Student: The target is GatB/YqeY family protein, from Bacteria, and the binder is an 84-residue minibinder.
Target sequence: MSLKQQLKDDLKVAMREKNIVKRDSIRAINTMIKQIEVDERKDLNDADVIKLIQKGIKQREESIAQYKEAGRDELVEKEQGQIDVFNEYMPKQLNDEELEAGLKEIIAAVNAQSMKDIGKVMGQASKKFAGVADGKRINEMTKKILG
Starting binder sequence: GEEEAVERMFRLIKRLKSVETLDEAIVLIDELLTAQEKYERFGALGERSNDIFMDGLPTDEEEAVRIIRERAEEVEEALEEAVQ

Modelled complex:
């Protein structure tokens, strides 16, 4: 089941349950999807939708920083509630065992043998683990394996 | 403008009166609520419309669709009152 279909199904549930925060959050995601699909005449896949959701999270984090400076705690809570819903649709993060195994596969594939090779590993790892492990974790684990 | 948005709201409600599937109905209801919430004058109407359509709606999809068609009449009356 695609992420777009999951969002559609979840919208039905949110509307039936009168879950205003979730309804509005899903509507915001669907608006971003619709705008791009119409403007670019493109059918977005799950990876595309995940990128849009991440952008929505970043925009709301920036708004939260501004609202905190202005002392607008009610607006901070509203934005955080939407971020919490957006995070429900983000991919599950790799645990350390999964990340280590994936990095070892990359290291073997590029024949990396020492820290001199870290650039080759990081180039492939950044693409493979995009969205499921942050770059700091990837870098630290790679150093541990190669060091 | 607002007049064009109101005309669109009535067209969405008309489509809801003859909607055939729950998936289509949910899309049309969401579009209607979005249009209503865009303008301060209709904000409270958007929340009321969602309640009218979705309150107590059965899980059987064919029955839910039939009920949504009927409730479109009530939402139309509420919109007519708000427009005056």
């Amino acid at each position: 089941m695609s992420l777009k279909q999951q969002l559609k199904d979840d919208l039905k549930v949110a509307m039936r349950e009168k879950n205003i925060v979730k309804r509005d959050s899903i509507r915001a995601i669907n608006t971003m999807i619709k705008q791009i699909e119409v403007d670019e005449r493109k059918d977005l896949n799950d990876a595309d939708v995940i990128k849009l959701i991440q952008k929505g999270i970043k925009q709301r984090e920036e708004s939260i920083a501004q609202y905190k400076e202005a002392g607008r705690d009610e607006l901070v809570e509203k934005e955080q509630g939407q971020i919490d819903v957006f995070n429900e649709y983000m991919p599950k993060q790799l645990n350390d065992e999964e990340l280590e195994a994936g990095l070892k596969e990359i290291i073997a594939a590029v024949n990396a043998q020492s820290m001199k090779d870290i650039g080759k590993v990081m180039g492939q790892a950044s693409k493979k683990f995009a969205g499921v492990a942050d770059g700091k974790r990837i870098n630290e684990m790679t150093k541990k394996i190669l060091g | 403008g607002e007049e064009e948005a109101v005309e669109r709201m009535f067209r969405l409600i008309k489509r809801l009166k003859s909607v055939e599937t729950l998936d289509e109905a949910i899309v049309l209801i969401d579009e209607l609520l979005t249009a209503q919430e865009k303008y301060e004058r209709f904000g409270a109407l958007g929340e009321r419309s969602n309640d009218i359509f979705m309150d107590g709606l059965p899980t059987d999809e064919e029955e839910a669709v039939r009920i949504i068609r009927e409730r479109a009449e009530e939402v139309e009356e509420a919109l007519e009152e708000a427009v005056q």

Tutor: Structures and outcomes here are all computed: each effect on binding comes from a structure prediction model's scoring of the interface, and none has been measured.

Student: The first design has four mutations: L22R and D30L in helix 2, N50S in helix 3 and P58S in the loop before helix 4. Do they cost us anything in binding to the target?

Tutor: Yes, binding is predicted to be lost, so the starting binder stays the incumbent. Neither version is placed on the target with any confidence, so there are no contacts to compare. The set adds one positive charge and removes one negative charge, which may suit a lysine- and arginine-rich target poorly, but four changes together can't be separated.

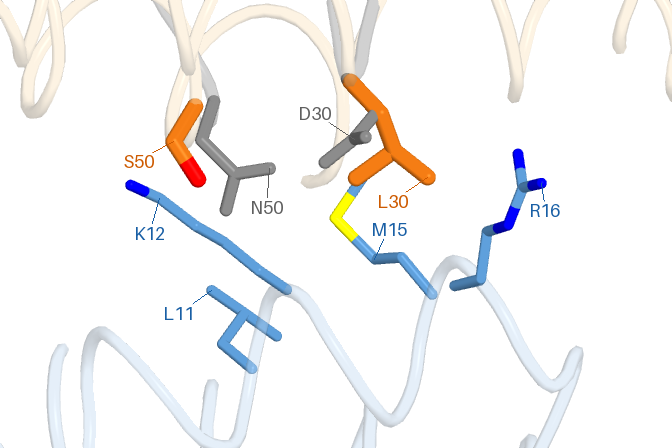
D30L and N50S in close-up, old side chains gray, new ones orange and the target's L11, K12, M15 and R16 blue, with the old binder laid onto the new pose. These views use one predicted model apiece and draw its polar contacts as dashes; some don't hold up in repeat predictions, and the text doesn't count them.

Student: I would like to ask, if you don't mind, whether P58L alone, in that same loop, is bad news for the binding of the binder.

Tutor: Yes, it's bad news: the prediction is worse, and the incumbent is kept. Again neither version has a dependable placement. Leucine is greasy enough to pack well, but it lacks proline's rigid ring, so a looser loop is one possible reason. No contact confirms it.

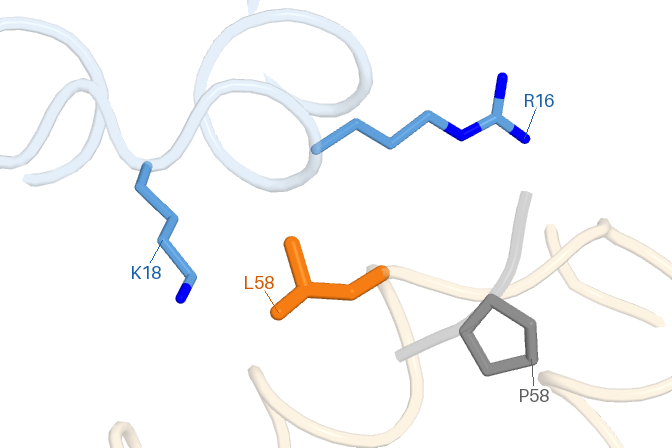
P58L in close-up, with the target's R16 and K18 drawn and the old binder laid onto the new pose.

Student: Next come L22I, D23E and L33F, all in helix 2, with E61A in helix 4. Is this combination deleterious to binding of the target?

Tutor: Yes, deleterious, by the model's reckoning, and the incumbent doesn't change. The contacts can't say why, since both poses are uncertain. Three of the swaps keep the general character of the side chain, while E61A removes a negative charge. That could matter against a basic target, but this design doesn't isolate it.

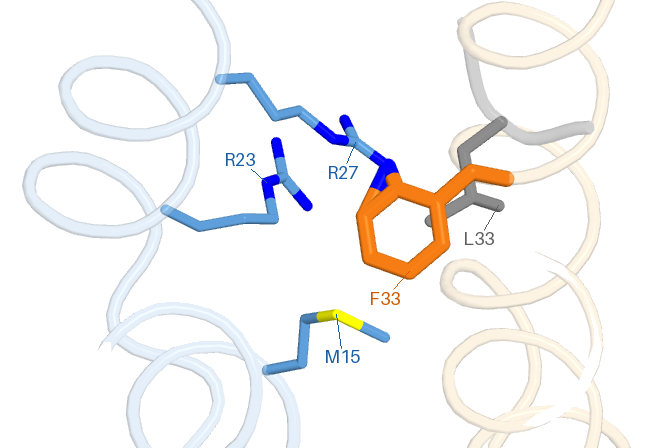
L33F in close-up, with the target's M15, R23 and R27 drawn.

Student: I'm curious, and would appreciate your insight, about whether I26E, in the middle of helix 2, leaves the target bound more firmly than the incumbent does.

Tutor: No, less firmly, according to the prediction, so the incumbent holds its place. There is still no trustworthy pose on either side of the change. I26E swaps a greasy side chain for a charged one, so the likely loss is nonpolar packing. If so, extra negative charge doesn't make up for it here, even against a basic target.

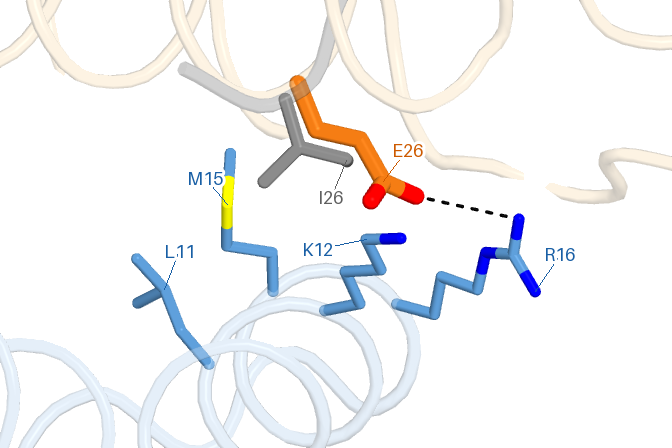
I26E in close-up, with the target's L11, K12, M15 and R16 drawn.

Student: Does E37G, near the end of helix 2, make this binder a weaker binder of the target?

Tutor: Yes, weaker, as modelled, and the incumbent remains. No contact can be read before or after. Glycine has no side chain and so no charge, and it makes a helix more flexible. Either could contribute, but the prediction doesn't tell them apart.

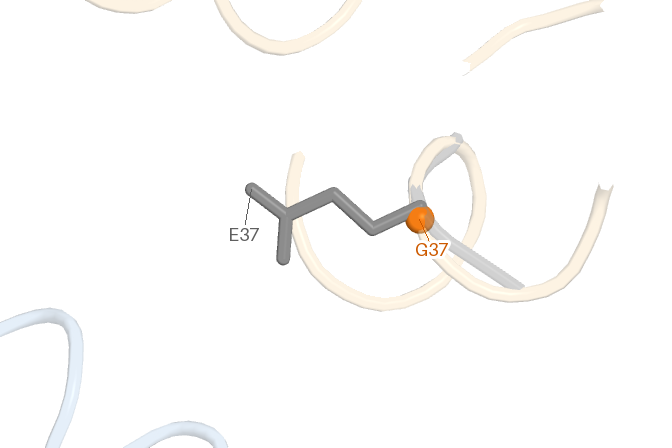
E37G in close-up, the old binder laid onto the new pose, with no target residue near enough to be drawn.

Student: Back to position 22 in helix 2, this time with L22F alone. Does it cost us anything in binding to the target?

Tutor: No, it is predicted to gain binding, and it becomes the incumbent. The model now places the binder confidently, with F22 lying against the target's K12 and R16. A broad aromatic ring probably suits the long, positively charged side chains of lysine and arginine better than leucine does.

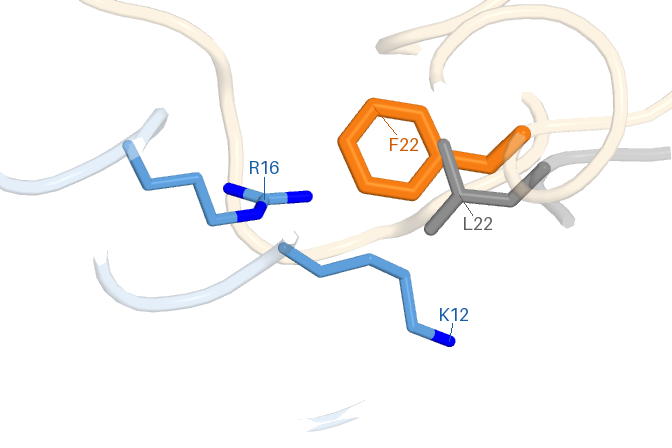
L22F in close-up, with the target's K12 and R16 drawn.

Student: I would like to ask, if you don't mind, whether L33I, further along helix 2, is bad news for the binding of the binder.

Tutor: Yes, it's bad news: predicted binding drops, and the incumbent with F22 stays. There, L33 packs against the target's R27; I33 gives that up and only grazes the target's M15. Other contacts appear: T34 against R27, E37 in a salt bridge with R23, and the backbone of L57 hydrogen-bonded to R16. They evidently don't compensate. Isoleucine is as greasy as leucine, so the difference probably lies in its shape.

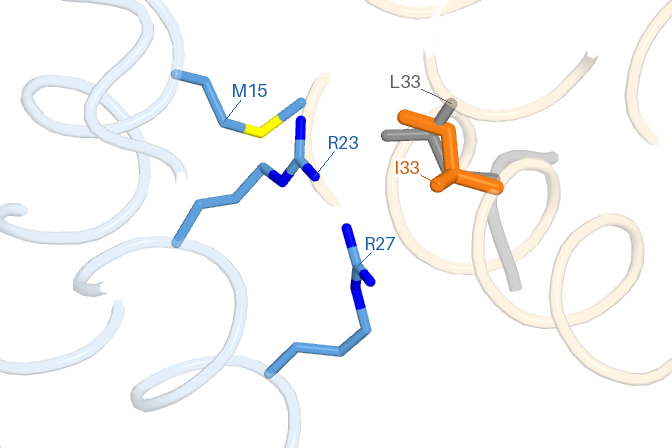
L33I in close-up, with the target's M15, R23 and R27 drawn.

Student: Now D30G and E37D in helix 2, with D51E and M54Y in helix 3. Is this set deleterious to binding of the target?

Tutor: Yes, strongly deleterious in the prediction, and the confident pose disappears; the incumbent is unchanged. In it, D30 packs on the target's L11 and R27 and forms a salt bridge with R27. E37 also pairs with R27, though it sits close to the target's D24, a like charge. D51 pairs with K18, and M54 packs on M15 and R16. D30G is the only one of the four to delete a charge, which makes it a suspect, not a proven cause.

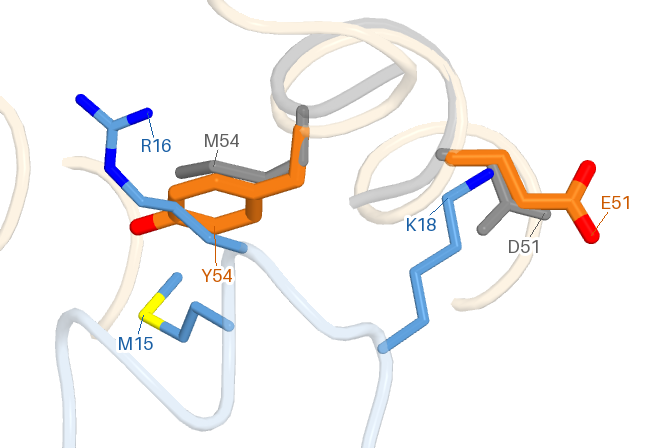
M54Y and D51E in close-up, with the target's M15, R16 and K18 drawn and the variant laid onto the earlier design's pose.

Student: I'm curious, and would appreciate your insight, about whether N50E, in helix 3, leaves the target bound more firmly than the incumbent does.

Tutor: No, less firmly, the model predicts, and the incumbent is kept. N50 makes only slight contact with the target's M15 and R23, and with E50 the placement is no longer reliable. A negative charge near R23 might have been expected to help, so the contacts don't explain this loss.

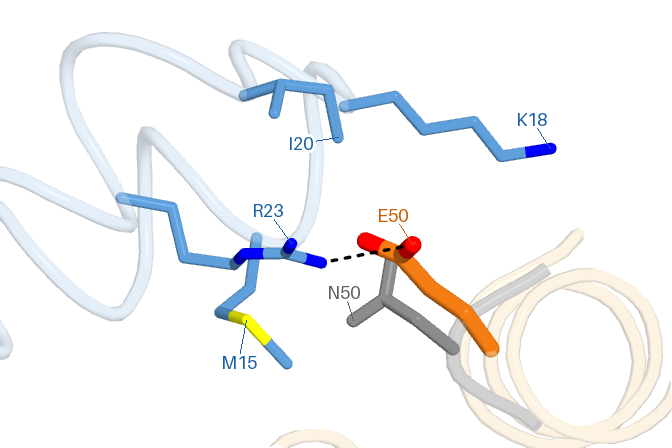
N50E in close-up, with the target's M15, K18, I20 and R23 drawn.

Student: The next design combines D23N in helix 2, E47Q and M54Q in helix 3, and A64M in helix 4. Does it make this binder a weaker binder of the target?

Tutor: Yes, far weaker by prediction, with no dependable pose left, so the incumbent stands. There, D23 has a salt bridge with the target's K12 and E47 has one with R23. M54 packs on M15 and R16, while A64 just brushes R16. The amides in D23N and E47Q are similar in size to the acids but carry no charge, so lost charge pairing is a likely part of the damage. The shares of M54Q and A64M remain unknown.

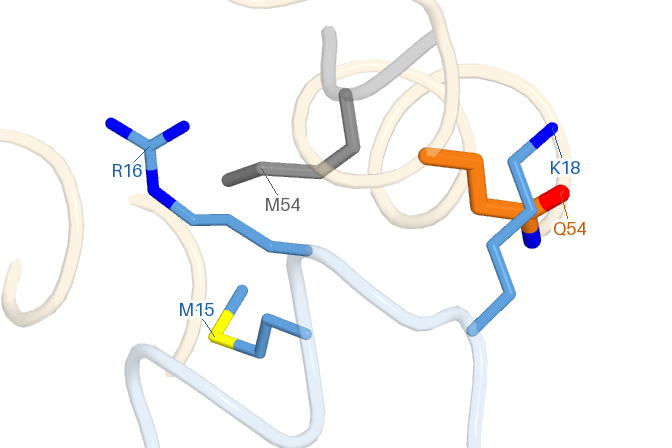
M54Q in close-up, with the target's M15, R16 and K18 drawn and the variant laid onto the earlier design's pose.

Student: Does E61P, in helix 4, cost us anything in binding to the target?

Tutor: Yes, a great deal of binding is predicted to be lost, and the incumbent remains. E61 forms a salt bridge with the target's K12, and the variant has no confident placement. Proline can't carry that charge and also tends to disrupt a helix, so this single mutation may do harm in two ways.

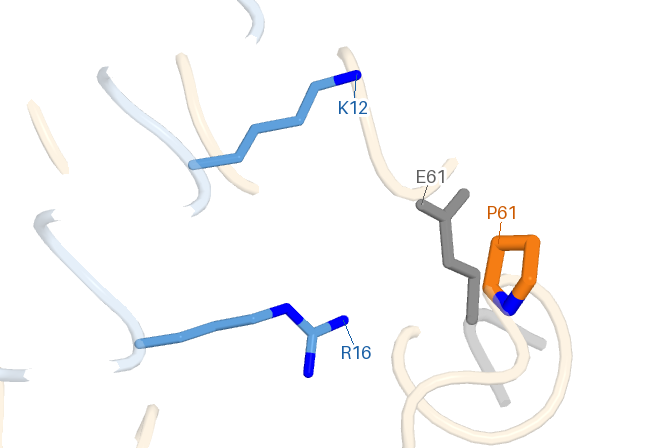
E61P in close-up, with the target's K12 and R16 drawn.

Student: I would like to ask, if you don't mind, whether D30E and T34D in helix 2, P58W in the loop and E61K in helix 4 are, together, bad news for the binding of the binder.

Tutor: Yes, very bad news in the model's view, and the incumbent doesn't move. It has D30 paired with and packed on the target's R27, T34 hydrogen-bonded to R27, the backbone of P58 hydrogen-bonded to R16, and E61 paired with K12. The new design loses its reliable pose. E61K would set a positive charge against K12, the clearest mismatch of the four, though the blame can't be assigned.

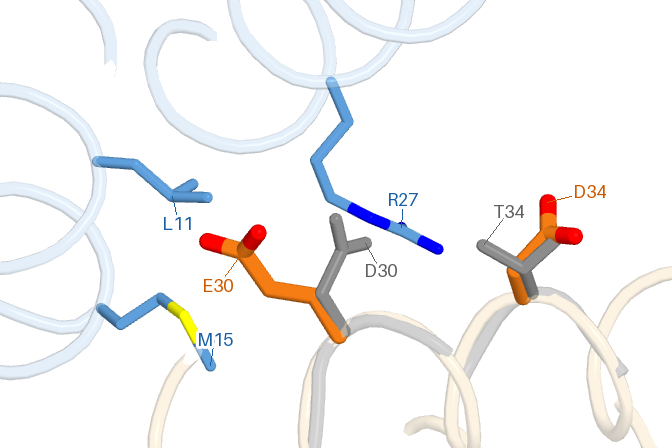
D30E and T34D in close-up, with the target's L11, M15 and R27 drawn and the variant laid onto the earlier design's pose.

Student: Is A64V, one small step up in size in helix 4, deleterious to binding of the target?

Tutor: Yes, highly deleterious as predicted, and the incumbent stays. A64 only just reaches the target's R16, yet with V64 the confident pose is gone. Perhaps there is little room for a bulkier side chain here, but so slight a contact doesn't account for so large a loss.

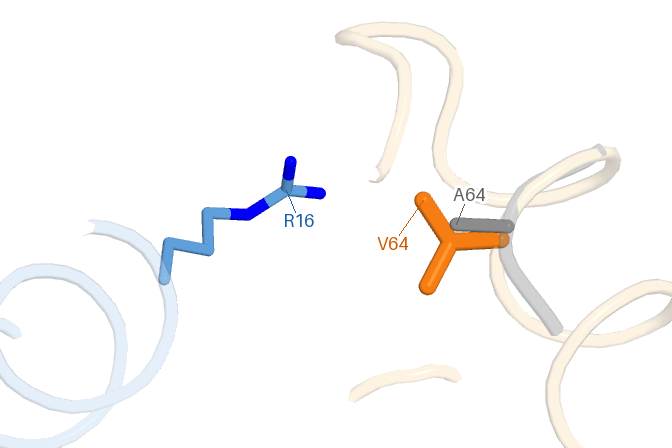
A64V in close-up, with the target's R16 drawn and the variant laid onto the earlier design's pose.

Student: I'm curious, and would appreciate your insight, about whether I29L, in helix 2, leaves the target bound more firmly than the incumbent does.

Tutor: Yes, more firmly, the prediction says, and it becomes the new incumbent, carrying F22 and L29. Position 29 packs on the target's M15 before and after. The visible gains are elsewhere: L33 now packs on R23, and N50 hydrogen-bonds to R23. Leucine's different shape may let the helix settle slightly better.

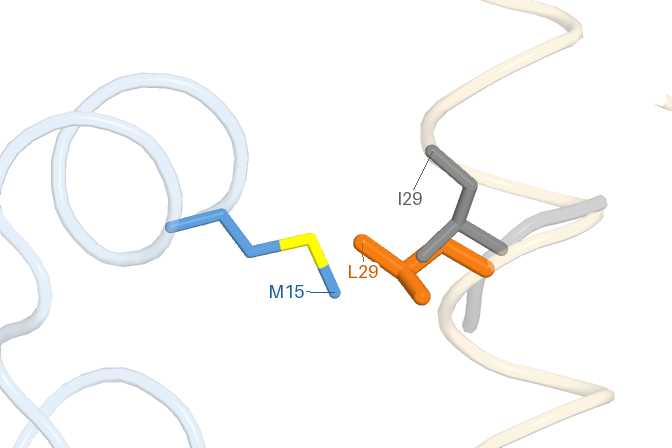
I29L in close-up, with the target's M15 drawn.

Student: Onto that go I26K and D30P in helix 2, E47R in helix 3 and D55S in the loop after it. Does this design make the binder a weaker binder of the target?

Tutor: Yes, much weaker in the prediction, and the incumbent is retained. Its I26 packs on the target's L11, K12 and M15. D30 pairs with R27, E47 with R23 and D55 with K18. None of these contacts can be relied on afterwards. I26K and E47R bring positive charges towards a positive surface, so repulsion is a reasonable inference, though the four aren't separated.

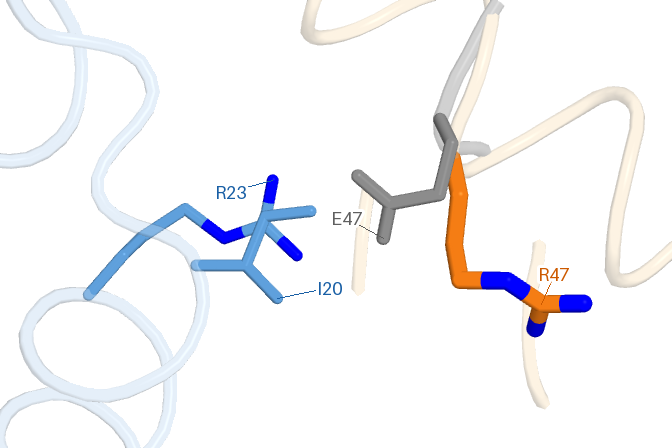
E47R in close-up, with the target's I20 and R23 drawn and the variant laid onto the earlier design's pose.

Student: Do D23L, D30V and L33I in helix 2, plus P58D in the loop, cost us anything in binding to the target?

Tutor: Yes, a large loss of binding is predicted, and the incumbent stays. In it, D23 forms salt bridges with the target's K8 and K12, D30 pairs with R27, L33 packs on R23 and R27, and the backbone of P58 hydrogen-bonds to R16. The variant has no trustworthy pose. D23L and D30V trade acids for greasy side chains that can't pair with lysine or arginine, which probably contributes.

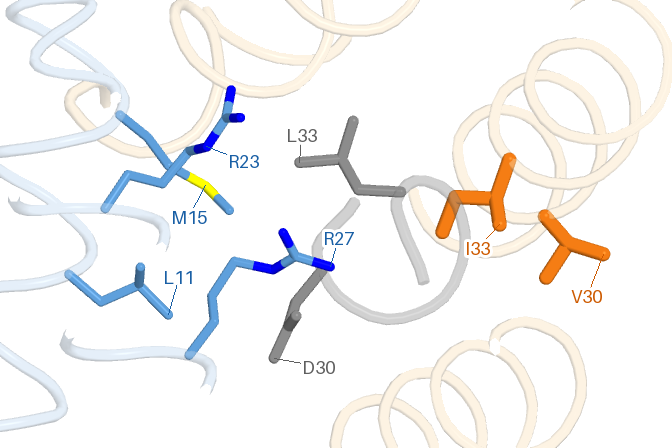
D30V and L33I in close-up, with the target's L11, M15, R23 and R27 drawn and the variant laid onto the earlier design's pose.

Student: I would like to ask, if you don't mind, whether E31Q, in helix 2, is bad news for the binding of the binder.

Tutor: No, neither good nor bad: predicted binding is about the same, and the incumbent is kept. E31 has only a marginal contact with the target's K34, and Q31 has no steady one. A charge that hardly meets its partner probably contributes little.

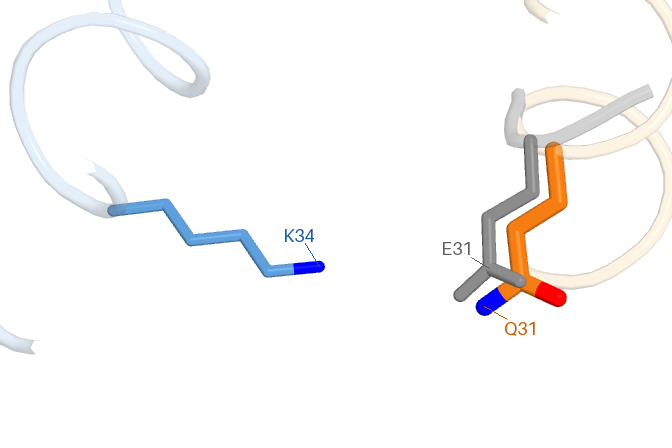
E31Q in close-up, with the target's K34 drawn.

Student: Now V27E and E37D in helix 2, with S49L and N50V in helix 3. Is this combination deleterious to binding of the target?

Tutor: No; it is advantageous in the prediction, and all four mutations are carried into the new incumbent. E27 gains a salt bridge with the target's K8. D37 keeps the pairing with R27 and no longer sits close to D24, perhaps because aspartate is shorter. N50's hydrogen bond to R23 is lost, and position 49 has no steady target contact either way. The new contacts favor V27E and E37D, but the gain belongs to the set.

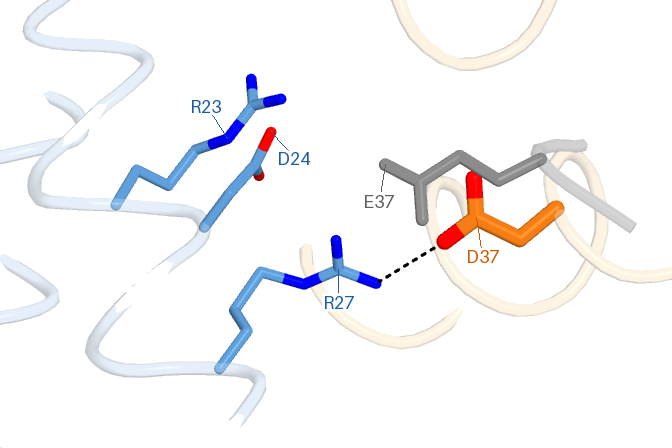
E37D in close-up, with the target's R23, D24 and R27 drawn.

Student: And R11E in helix 1, A35V in helix 2, G46I in helix 3 and T59R in the loop: I'm curious, and would appreciate your insight, about whether they leave the target bound more firmly than the incumbent does.

Tutor: Yes, more firmly, as predicted, and the set becomes the incumbent. The contacts don't show why. Positions 11, 35 and 46 have no steady target contact before or after, R59 skims the target's R16 much as T59 does, and T34 even loses its hydrogen bond to R27. The benefit may come from within the binder, but that is a guess.

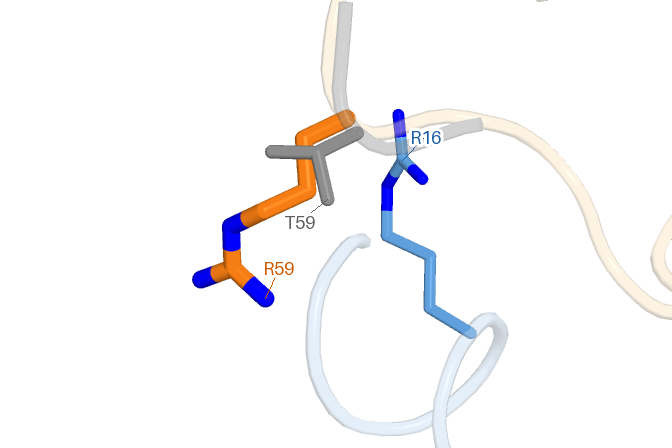
T59R in close-up, with the target's R16 drawn.

Student: Which design is best overall, then?

Tutor: This last one, predicted to bind far better than the starting binder and placed confidently on the target.
Final binder sequence: GEEEAVERMFELIKRLKSVETFDEAIELLDELLTVQDKYERFGALIERLVDIFMDGLPRDEEEAVRIIRERAEEVEEALEEAVQ

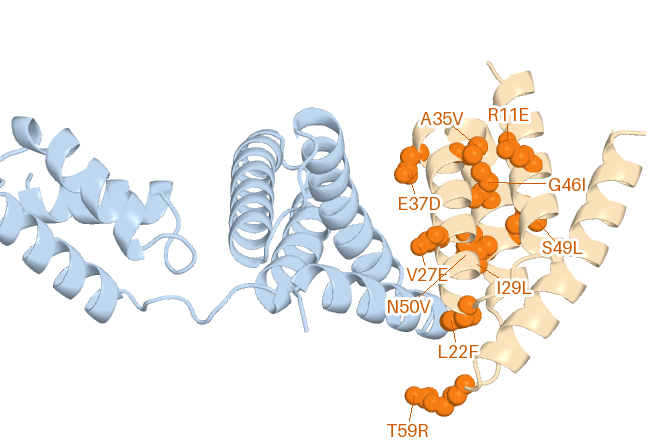
The whole final complex, target pale blue and binder pale orange, with the side chains that differ from the start shown as orange spheres.

Student: So what does this target want from a binder?

Tutor: The predictions favor a greasy strip flanked by acids, matching a target surface where L11 and M15 sit among lysines and arginines. Helix 2 carries most of it. Position 22 favors phenylalanine, against K12 and R16. Positions 26, 29 and 33 favor isoleucine, leucine and leucine; I26E and L33I each lose binding on their own.

Around that strip, acids pair with the basic residues: D23 with K8 and K12, E27 with K8, D30 and D37 with R27, E47 with R23, D55 with K18, and E61 with K12. Of these, only positions 37 and 61 are tested alone, by E37G and E61P, and both lose. The evidence for the others comes from mixed sets, so it is suggestive only. M54 packs on M15 and R16, and its replacements also fail only in company.

In the loop, the backbones of L57 and P58 hydrogen-bond to R16, and proline is the safer choice at 58, since P58L loses by itself. Keep alanine at 64. The predictions advise against positive charges facing the basic residues, against losing the acids that pair with them, and against proline at 61. More negative charge isn't always better, though: I26E and N50E both lose.